The target was the small ribosomal subunit protein bS6 from Lactobacillus: MTTKYEVTYIIKPDIDDEAKKAVVDKYDKLIADNGATMVESKDWGKRRFAYEINKYREGTYHIMTFTAEDANAVDEFGRLSRIDNQVLRSMTVKLDK

The starting binder was a nanobody, numbered here sequentially along its chain rather than by an antibody scheme: QVKLEESGGGSVQAGGSLRLSCAASGHTRNYYAMGWFRQVPGKEREGVARIYIDADFSWYADSVRDRFTISQDNAKNTVYLQMNSLKLEDTAIYYCTLAVEVAPGSGYYEAVWGQGTQVTVSS

Here is the predicted structure of the unmutated complex.
């Protein structure tokens, strides 16, 4: 059973483009290495928050959409993104039932 | 638990406008985004527009940019999709969606879907 996921994560606004690319490349690879098929990985740019997040008022939104046969990719993403100093927040949405 | 009710669909001539509404009801947990997807029979659902609760921005698919506007009520229980300059290719079933957190603090969400409202654009 193939499940569609959408993962949004917010990168600190004060890192340079090279570091940002490294973060994005890391998580794109992580999704693929854990059995998922990437559909889209897109930079939505730097956005202001309606409320402060960890003392930041803005951050760069990155969106990954992918399909998977199990929860391995989302579980590993959740584990690593929570301890990643460059990620302010991450949200994983199961789009299917 | 959470229930979404769409309204505002219907038939319109190309170049016309429609406004879709989506009201969320029931016991609501933490959620971070509401939005609209659409589906043409025989094709996959595609994202149309999304509004993020924690940030002051909205996202739009390239195909609808500058023609559609998503907005929300101050009470944050209802979102709207204003669809202007409608084209034949906008004909689809439009689904409202809400990303609801599975457990507090988990960072994992499930999409709640409305039943869909038909939009038909004719020449």
């Amino acid at each position: 059973m193939t499940t569609k996921y959408e993962v949004t994560y917010i990168i600190k606004p004060d890192i340079d483009d090279e570091a940002k690319k490294a973060v994005v490349d890391k998580y794109d690879k992580l999704i693929a290495d854990n059995g998922a098929t990437m559909v889209e990985s897109k930079d939505w740019g730097k956005r202001r928050f309606a409320y402060e997040i960890n003392k930041y008022r803005e951050g760069t939104y990155h969106i990954m959409t992918f399909t998977a046969e199990d929860a391995n990719a989302v579980d590993e993403f959740g584990r690593l993104s929570r301890i990643d100093n460059q990620v302010l927040r991450s949200m994983t949405v199961k789009l299917d039932k | 638990q959470v229930k979404l009710e769409e309204s505002g669909g219907g038939s319109v001539q190309a170049g016309g406008s429609l406004r879709l509404s989506c009201a969320a009801s029931g016991h609501t947990r933490n959620y971070y985004a509401m939005g609209w997807f659409r589906q043409v029979p025989g094709k996959e659902r595609e994202g149309v527009a999304r509004i993020y609760i924690d940030a002051d921005f909205s996202w739009y698919a390239d195909s609808v940019r500058d023609r559609f506007t998503i907005s929300q009520d101050n009470a944050k229980n209802t979102v709207y999709l204003q669809m202007n300059s409608l084209k034949l290719e906008d004909t689809a079933i439009y689904y409202c969606t809400l990303a609801v957190e599975v457990a507090p603090g988990s960072g994992y969400y499930e999409a709640v879907w409305g039943q869909g409202t038909q939009v038909t654009v004719s020449s």

The site lay mainly on the target's strands and adjoining loops. The binder's CDR2 faced target Glu6, Trp44, the Arg47–Ala50 stretch and Tyr61, while its CDR3 ran alongside target Met91–Leu95 and reached Val74 on a helix. All structures and binding changes described here came from computation, and none was observed in an experiment. Each variant was built on, and compared with, the best design so far, called the reference.

The E110Y variant was predicted to be a far worse binder than the reference, at this point the starting design. Binder Glu110, in CDR3, had only grazed target Val93 and Lys94, yet with tyrosine there the complex had no reliable pose. Such light contacts did not explain so large a loss, although the ring may have been hard to accommodate.

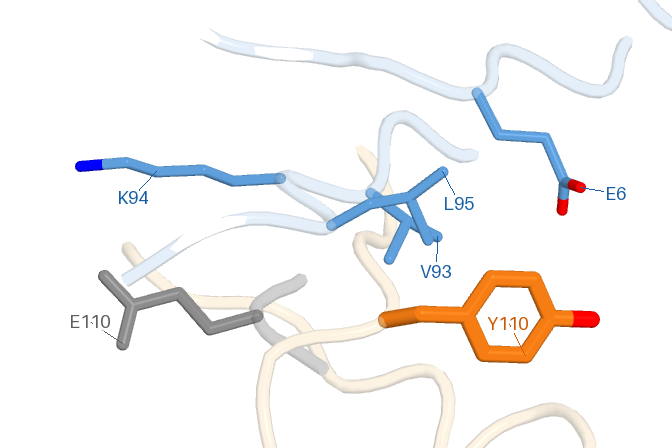
E110Y, with the variant laid onto the earlier design's pose, shows the old side chain in gray, the new one in orange and target Glu6, Val93, Lys94 and Leu95 in blue. Each close-up shows one of several predicted models, with close polar atoms joined by dashes; the text follows the consensus of the predictions, so the two can differ.

Relative to the reference, Y108P greatly weakened the modelled association, again leaving no dependable pose. Binder Tyr108 had packed against target Val74 and Thr92 and hydrogen-bonded to the Val74 backbone. Proline lacks that reach and also constrains the backbone, so it may have disturbed the surrounding CDR3 as well.

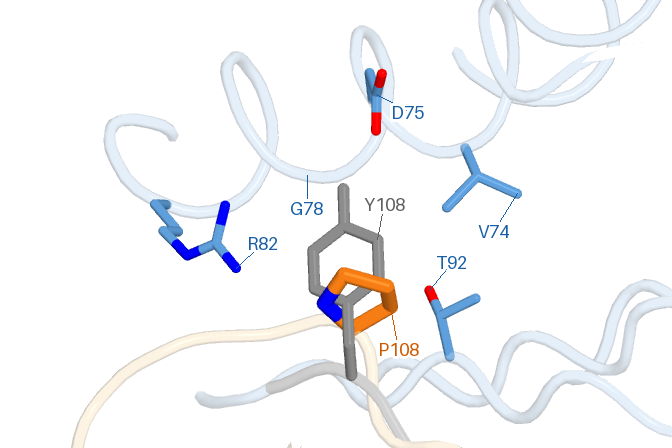
Y108P is shown with target Val74, Asp75, Gly78, Arg82 and Thr92.

After R50Y, the binder showed a loss in predicted affinity. In CDR2, Arg50 had formed a salt bridge with target Glu6, whereas tyrosine merely brushed it. The acidic residue was probably better served by a positive partner than by a neutral ring.

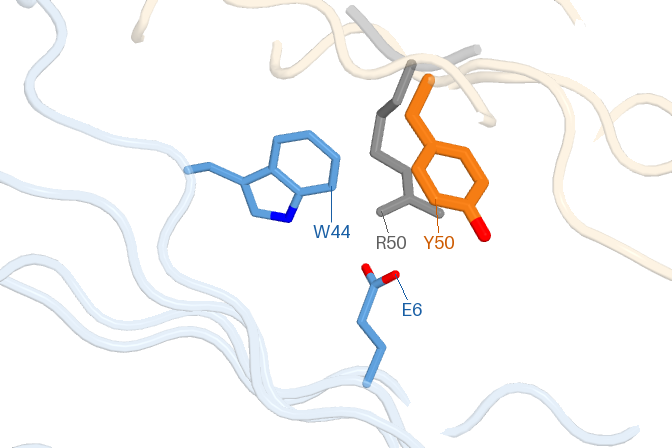
R50Y is shown with target Glu6 and Trp44.

The form carrying Y52F and Y108R was predicted to grip the target more tightly, and it became the reference. Binder Phe52, in CDR2, packed on target Trp44 as the tyrosine had. Binder Arg108 gave up the hydrogen bond to the target's Val74 backbone, but still lay against Val74 and Thr92 and added a salt bridge with Asp75. Arginine can do both jobs because its charge sits at the end of a long, partly nonpolar chain. Still, the gain could not be assigned to either swap alone.

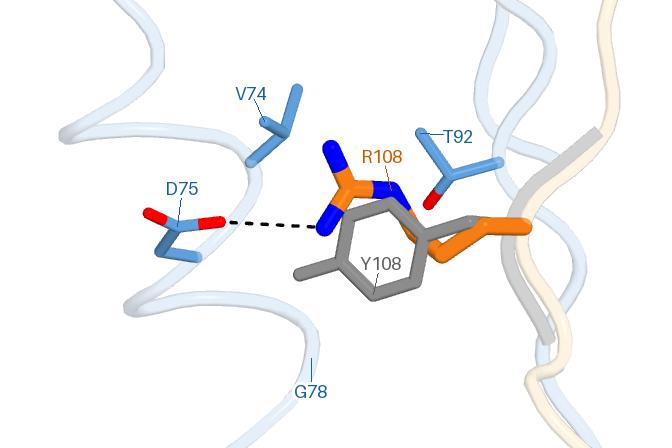
Y108R is shown with target Val74, Asp75, Gly78 and Thr92.

The computed outcome for R108Y with Y109F was a wash, so the reference stayed. Back at binder position 108, tyrosine regained its bond to the target's Val74 backbone and packed on Thr92, without the salt bridge. Binder Phe109 reproduced what Tyr109 did, covering target Met91, Thr92 and Val93 and pairing backbone to backbone with Thr92 and Lys94. This suggested that the hydroxyl at 109 was dispensable.

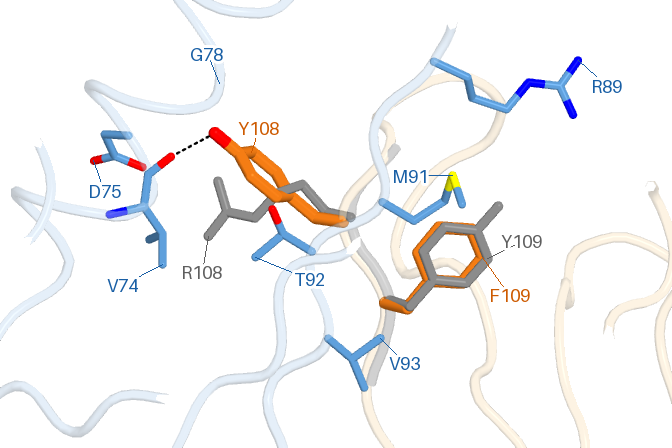
Y109F and R108Y are shown with target Val74, Asp75, Gly78, Arg89, Met91, Thr92 and Val93.

Computationally, the binder carrying R50Y and G107N compared unfavorably with the reference. This time binder Tyr50 hydrogen-bonded to target Glu6, in place of the salt bridge. Binder Asn107 kept the glycine's backbone bond to target Thr92, but neighboring Arg108 came away from target Val74. The result agreed with R50Y alone, though the swap at 107 may have contributed.

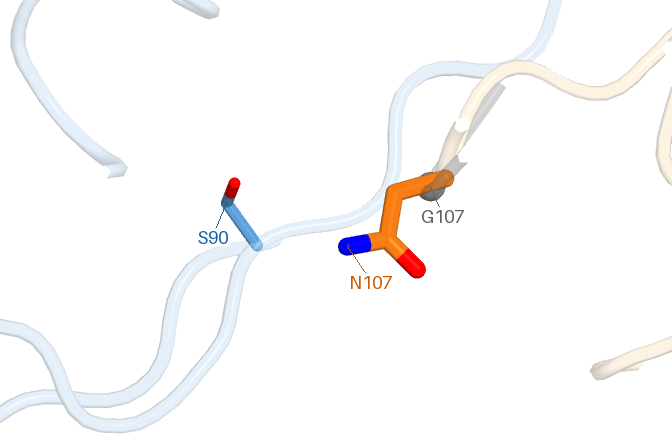
G107N is shown with target Ser90.

The Y109T variant was predicted to bind far worse than the reference. Threonine hydrogen-bonded to the target's Thr92 backbone, but the packing across Met91–Val93 and the backbone pairing were gone. Binder Phe52, Ala99 and Gly107 also lost contacts, while binder Tyr32 newly touched target Arg89. The breadth of the damage suggested that the ring at 109 helped seat the whole binder.

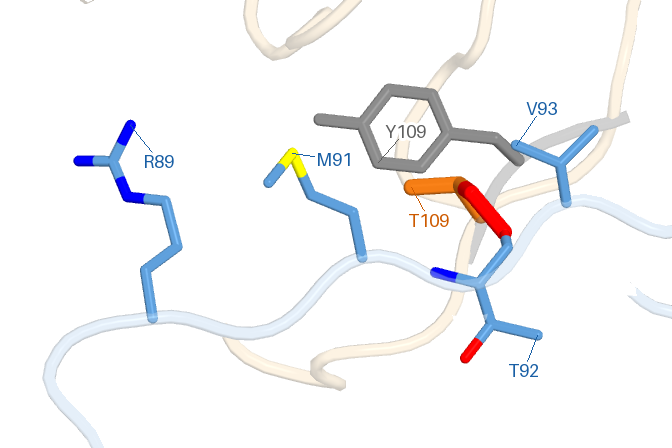
Y109T is shown with target Arg89, Met91, Thr92 and Val93.

Together, A55V and R108H weakened the modelled association. In CDR2, valine turned the alanine's light touch into packing on target Phe49 and Tyr61, but binder Asp56 lost its backbone bond to target Arg48. Binder His108, shorter than arginine and usually uncharged, only skimmed target Val74, Arg82 and Thr92 and made no salt bridge. Either swap could have been costly.

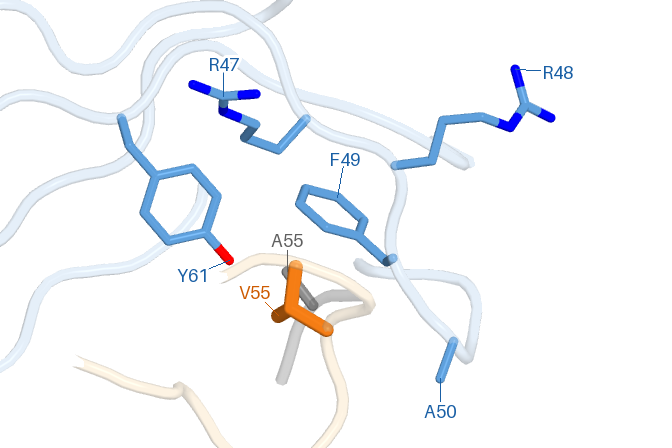
A55V is shown with target Arg47, Arg48, Phe49, Ala50 and Tyr61.

After D54W and D56S, predicted affinity was about level with the reference, which was retained. Binder Asp54 had formed a salt bridge with target Arg89, and had hydrogen-bonded to and packed on target Tyr51. Tryptophan instead packed against target Ile10, Ile53, Arg89 and Met91, keeping the backbone bond to Ala50. Binder Ser56 lost the backbone bond to target Arg48 and only grazed Ala50. New nonpolar contact may have offset the lost polar bonds.

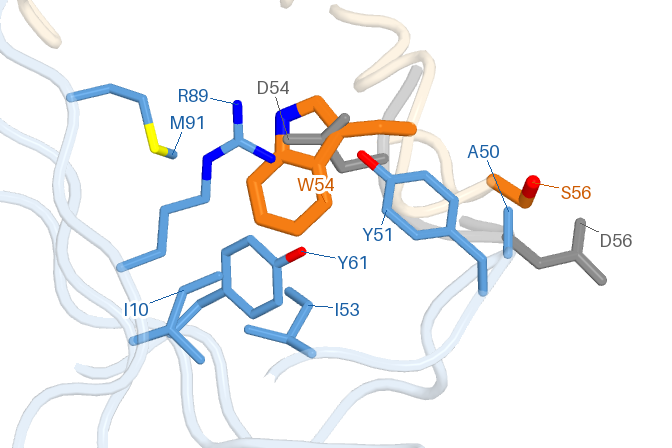
D54W and D56S are shown with target Ile10, Ala50, Tyr51, Ile53, Tyr61, Arg89 and Met91.

The form with R108Q and E110N was expected to grip about as tightly as the reference, and was not kept. Binder Gln108 still packed on target Thr92, but gave up the Val74 packing and the Asp75 salt bridge. Binder Asn110 brushed target Val93 and Lys94 just as glutamate had. In this pairing, then, neither charge appeared essential.

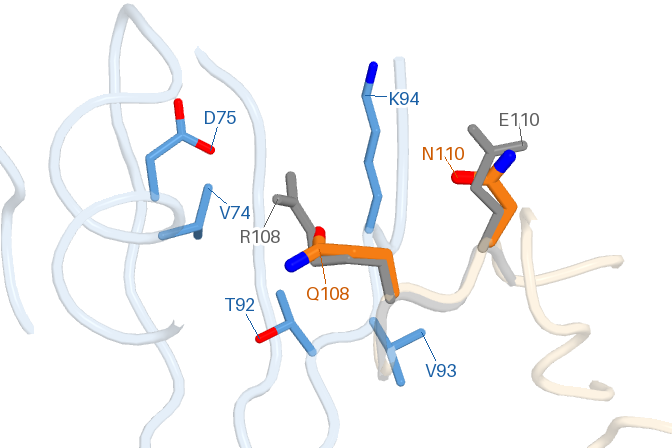
R108Q and E110N are shown with target Val74, Asp75, Thr92, Val93 and Lys94.

For R108S, the computed outcome was a loss. Serine hardly reached target Thr92 and made no contact with Val74 or Asp75. Elsewhere, binder Arg45 came against target Lys97, bringing like charges together. Across the variants at 108, those that packed on Thr92 had held up, so reach seemed to matter more than charge.

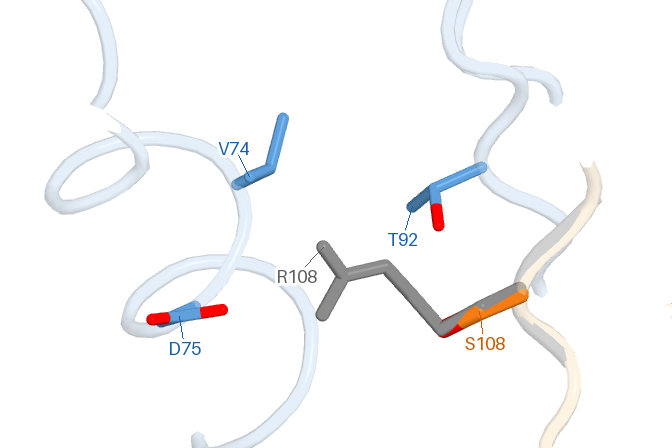
R108S is shown with target Val74, Asp75 and Thr92.

In the model, the binder carrying F57N and Y109M compared very unfavorably with the reference, and its pose shifted. Binder Asn57, in CDR2, kept the phenylalanine's contact with target Arg47 but not with Tyr61. Binder Met109 packed only on target Met91 and lost the backbone pairing. Binder Asp56 also let go of target Arg48, and Arg108 of target Val74 and Thr92. An aromatic ring had been removed from both loops at once, so their separate costs were unknown.

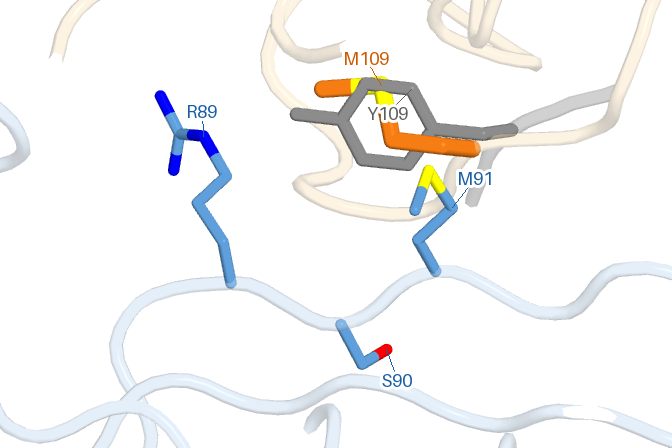
Y109M, with the old binder laid onto the new pose, is shown with target Arg89, Ser90 and Met91.

The variant with G107P and A111K was predicted to be a worse binder than the reference. Binder Pro107 preserved the backbone bond to target Thr92. Binder Ala111, in CDR3, had paired with the target's Lys94 backbone and packed on Leu95, whereas lysine only grazed that stretch. Binder Tyr109 gained a hydrogen bond to target Arg89 but lost its Thr92 packing and Lys94 bond, and binder Ala99 slipped from target Val93. A stiffer loop or a positive charge near target Lys94 could have been responsible.

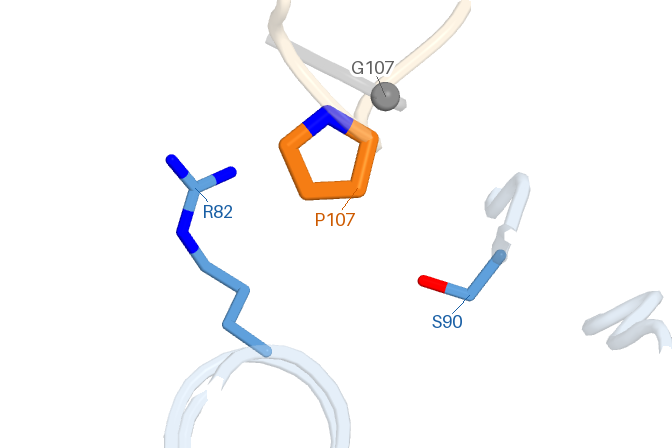
G107P is shown with target Arg82 and Ser90.

Relative to the reference, A111M strengthened the predicted association, and it was carried forward. Methionine packed on target Val93, replacing the alanine's contacts with Lys94 and Leu95. Binder Ala99 and Tyr109 lost the same contacts as in the previous variant, so the contacts alone did not readily explain the gain. An uncharged, flexible side chain may have suited the nonpolar Val93 surface.

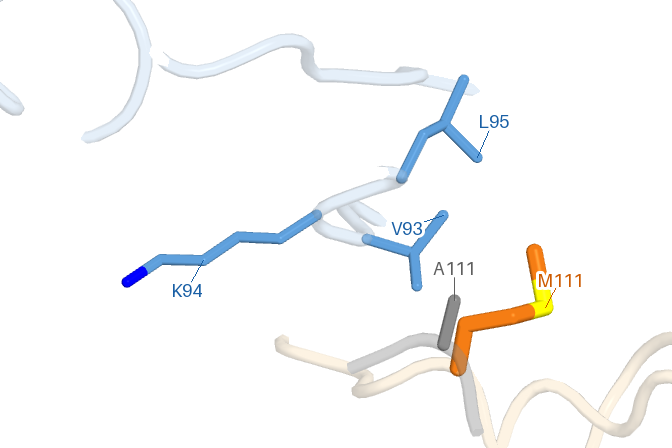
A111M is shown with target Val93, Lys94 and Leu95.

After W59M, the binder showed a gain in computed affinity and became the reference. In CDR2, Trp59 had packed on target Trp44, and methionine reached both Trp44 and Ile63. Binder Phe52 moved from target Trp44 to Ile63, and binder Asp56 added packing and a further hydrogen bond at target Arg48, though binder Tyr32 lost a bond to target Glu6. The slimmer side chain plausibly let CDR2 settle more closely.

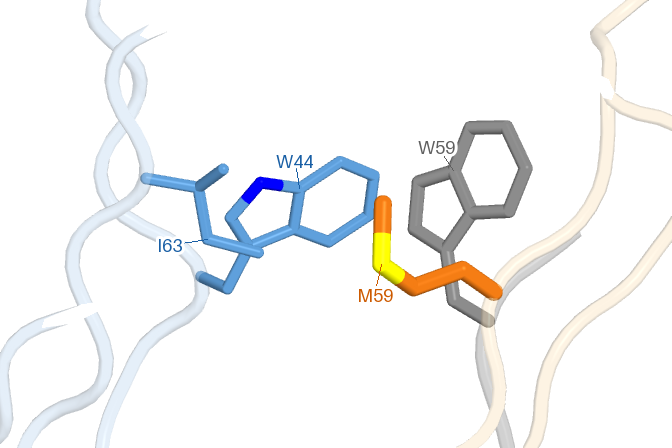
W59M is shown with target Trp44 and Ile63.

The I53R form was predicted to hold the target about as tightly as the reference, which stayed. Neither isoleucine nor arginine at this CDR2 position made lasting contact with the target, which probably explained the tolerance. Binder Phe52 left target Ile63 and binder Tyr109 lost its bond to target Arg89, at no evident cost.

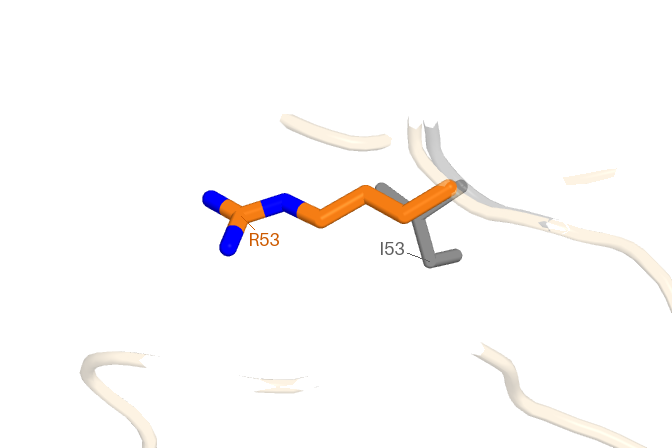
I53R is shown with no target residue close enough to be drawn.

The modelled outcome for D56Y was a wash, and aspartate was retained. Binder Tyr56 kept the backbone pairing with target Arg48 and extended the packing to Phe49 and Ala50, but lost the aspartate's additional bond to the Arg48 backbone. Binder Phe57 left target Ile63, and binder Arg45 touched target Lys97. The gains and losses may have cancelled.

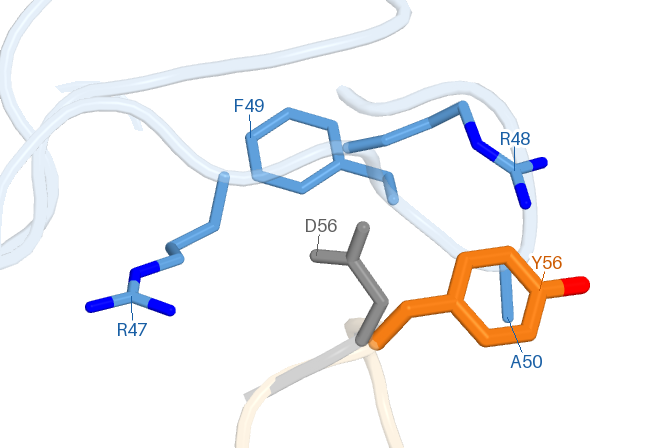
D56Y is shown with target Arg47, Arg48, Phe49 and Ala50.

Computationally, the binder carrying S58T and A99F compared favorably with the reference and replaced it. Binder position 58, in CDR2, had no persistent target contact before or after. In CDR3, Phe99 packed on target Val93, which the alanine had only brushed. Binder Met111 moved from target Val93 to Leu95, and framework Trp113 gained packing and a hydrogen bond with target Asp96, while binder Phe52 left target Ile63. Better coverage of the nonpolar surface was a plausible cause, but neither swap was tested alone.

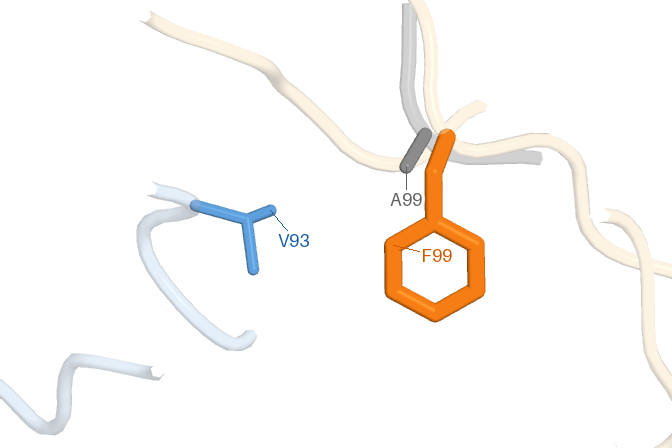
A99F is shown with target Val93.

That variant was the best overall. It carried Y52F, S58T, W59M, A99F, Y108R and A111M, had a confidently modelled interface, and was predicted to bind far better than the starting design.

Its sequence was: QVKLEESGGGSVQAGGSLRLSCAASGHTRNYYAMGWFRQVPGKEREGVARIFIDADFTMYADSVRDRFTISQDNAKNTVYLQMNSLKLEDTAIYYCTLFVEVAPGSGRYEMVWGQGTQVTVSS

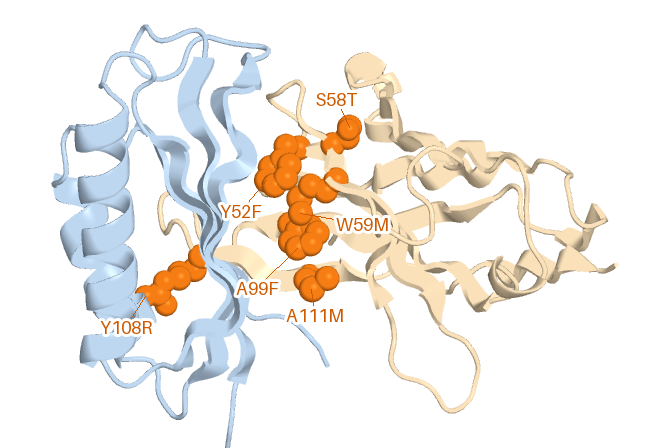
The whole final complex is shown with the target in pale blue, the binder in pale orange and the side chains that differ from the start as orange spheres.

Taken together, the predictions favored a CDR3 that paired backbone to backbone with target Thr92 and covered Met91–Leu95 with nonpolar side chains. That meant an aromatic ring at binder 109, methionine at 111 and probably phenylalanine at 99. Binder 108 did best with a side chain long enough to pack on target Thr92, with arginine also reaching Asp75. In CDR2, the predictions favored arginine at 50 opposite target Glu6 and methionine at 59 against target Trp44 and Ile63. The best design also kept Phe57 on target Tyr61 and its backbone bonds to target Arg48 and Ala50, while binder positions 53, 54 and 56 appeared more tolerant.

The predictions argued against proline or serine at binder 108, threonine at 109 and tyrosine at 50 or 110. Asn57, Met109, Val55, His108, Asn107, Pro107 and Lys111 in the binder were also suspect, although each had appeared only alongside another swap.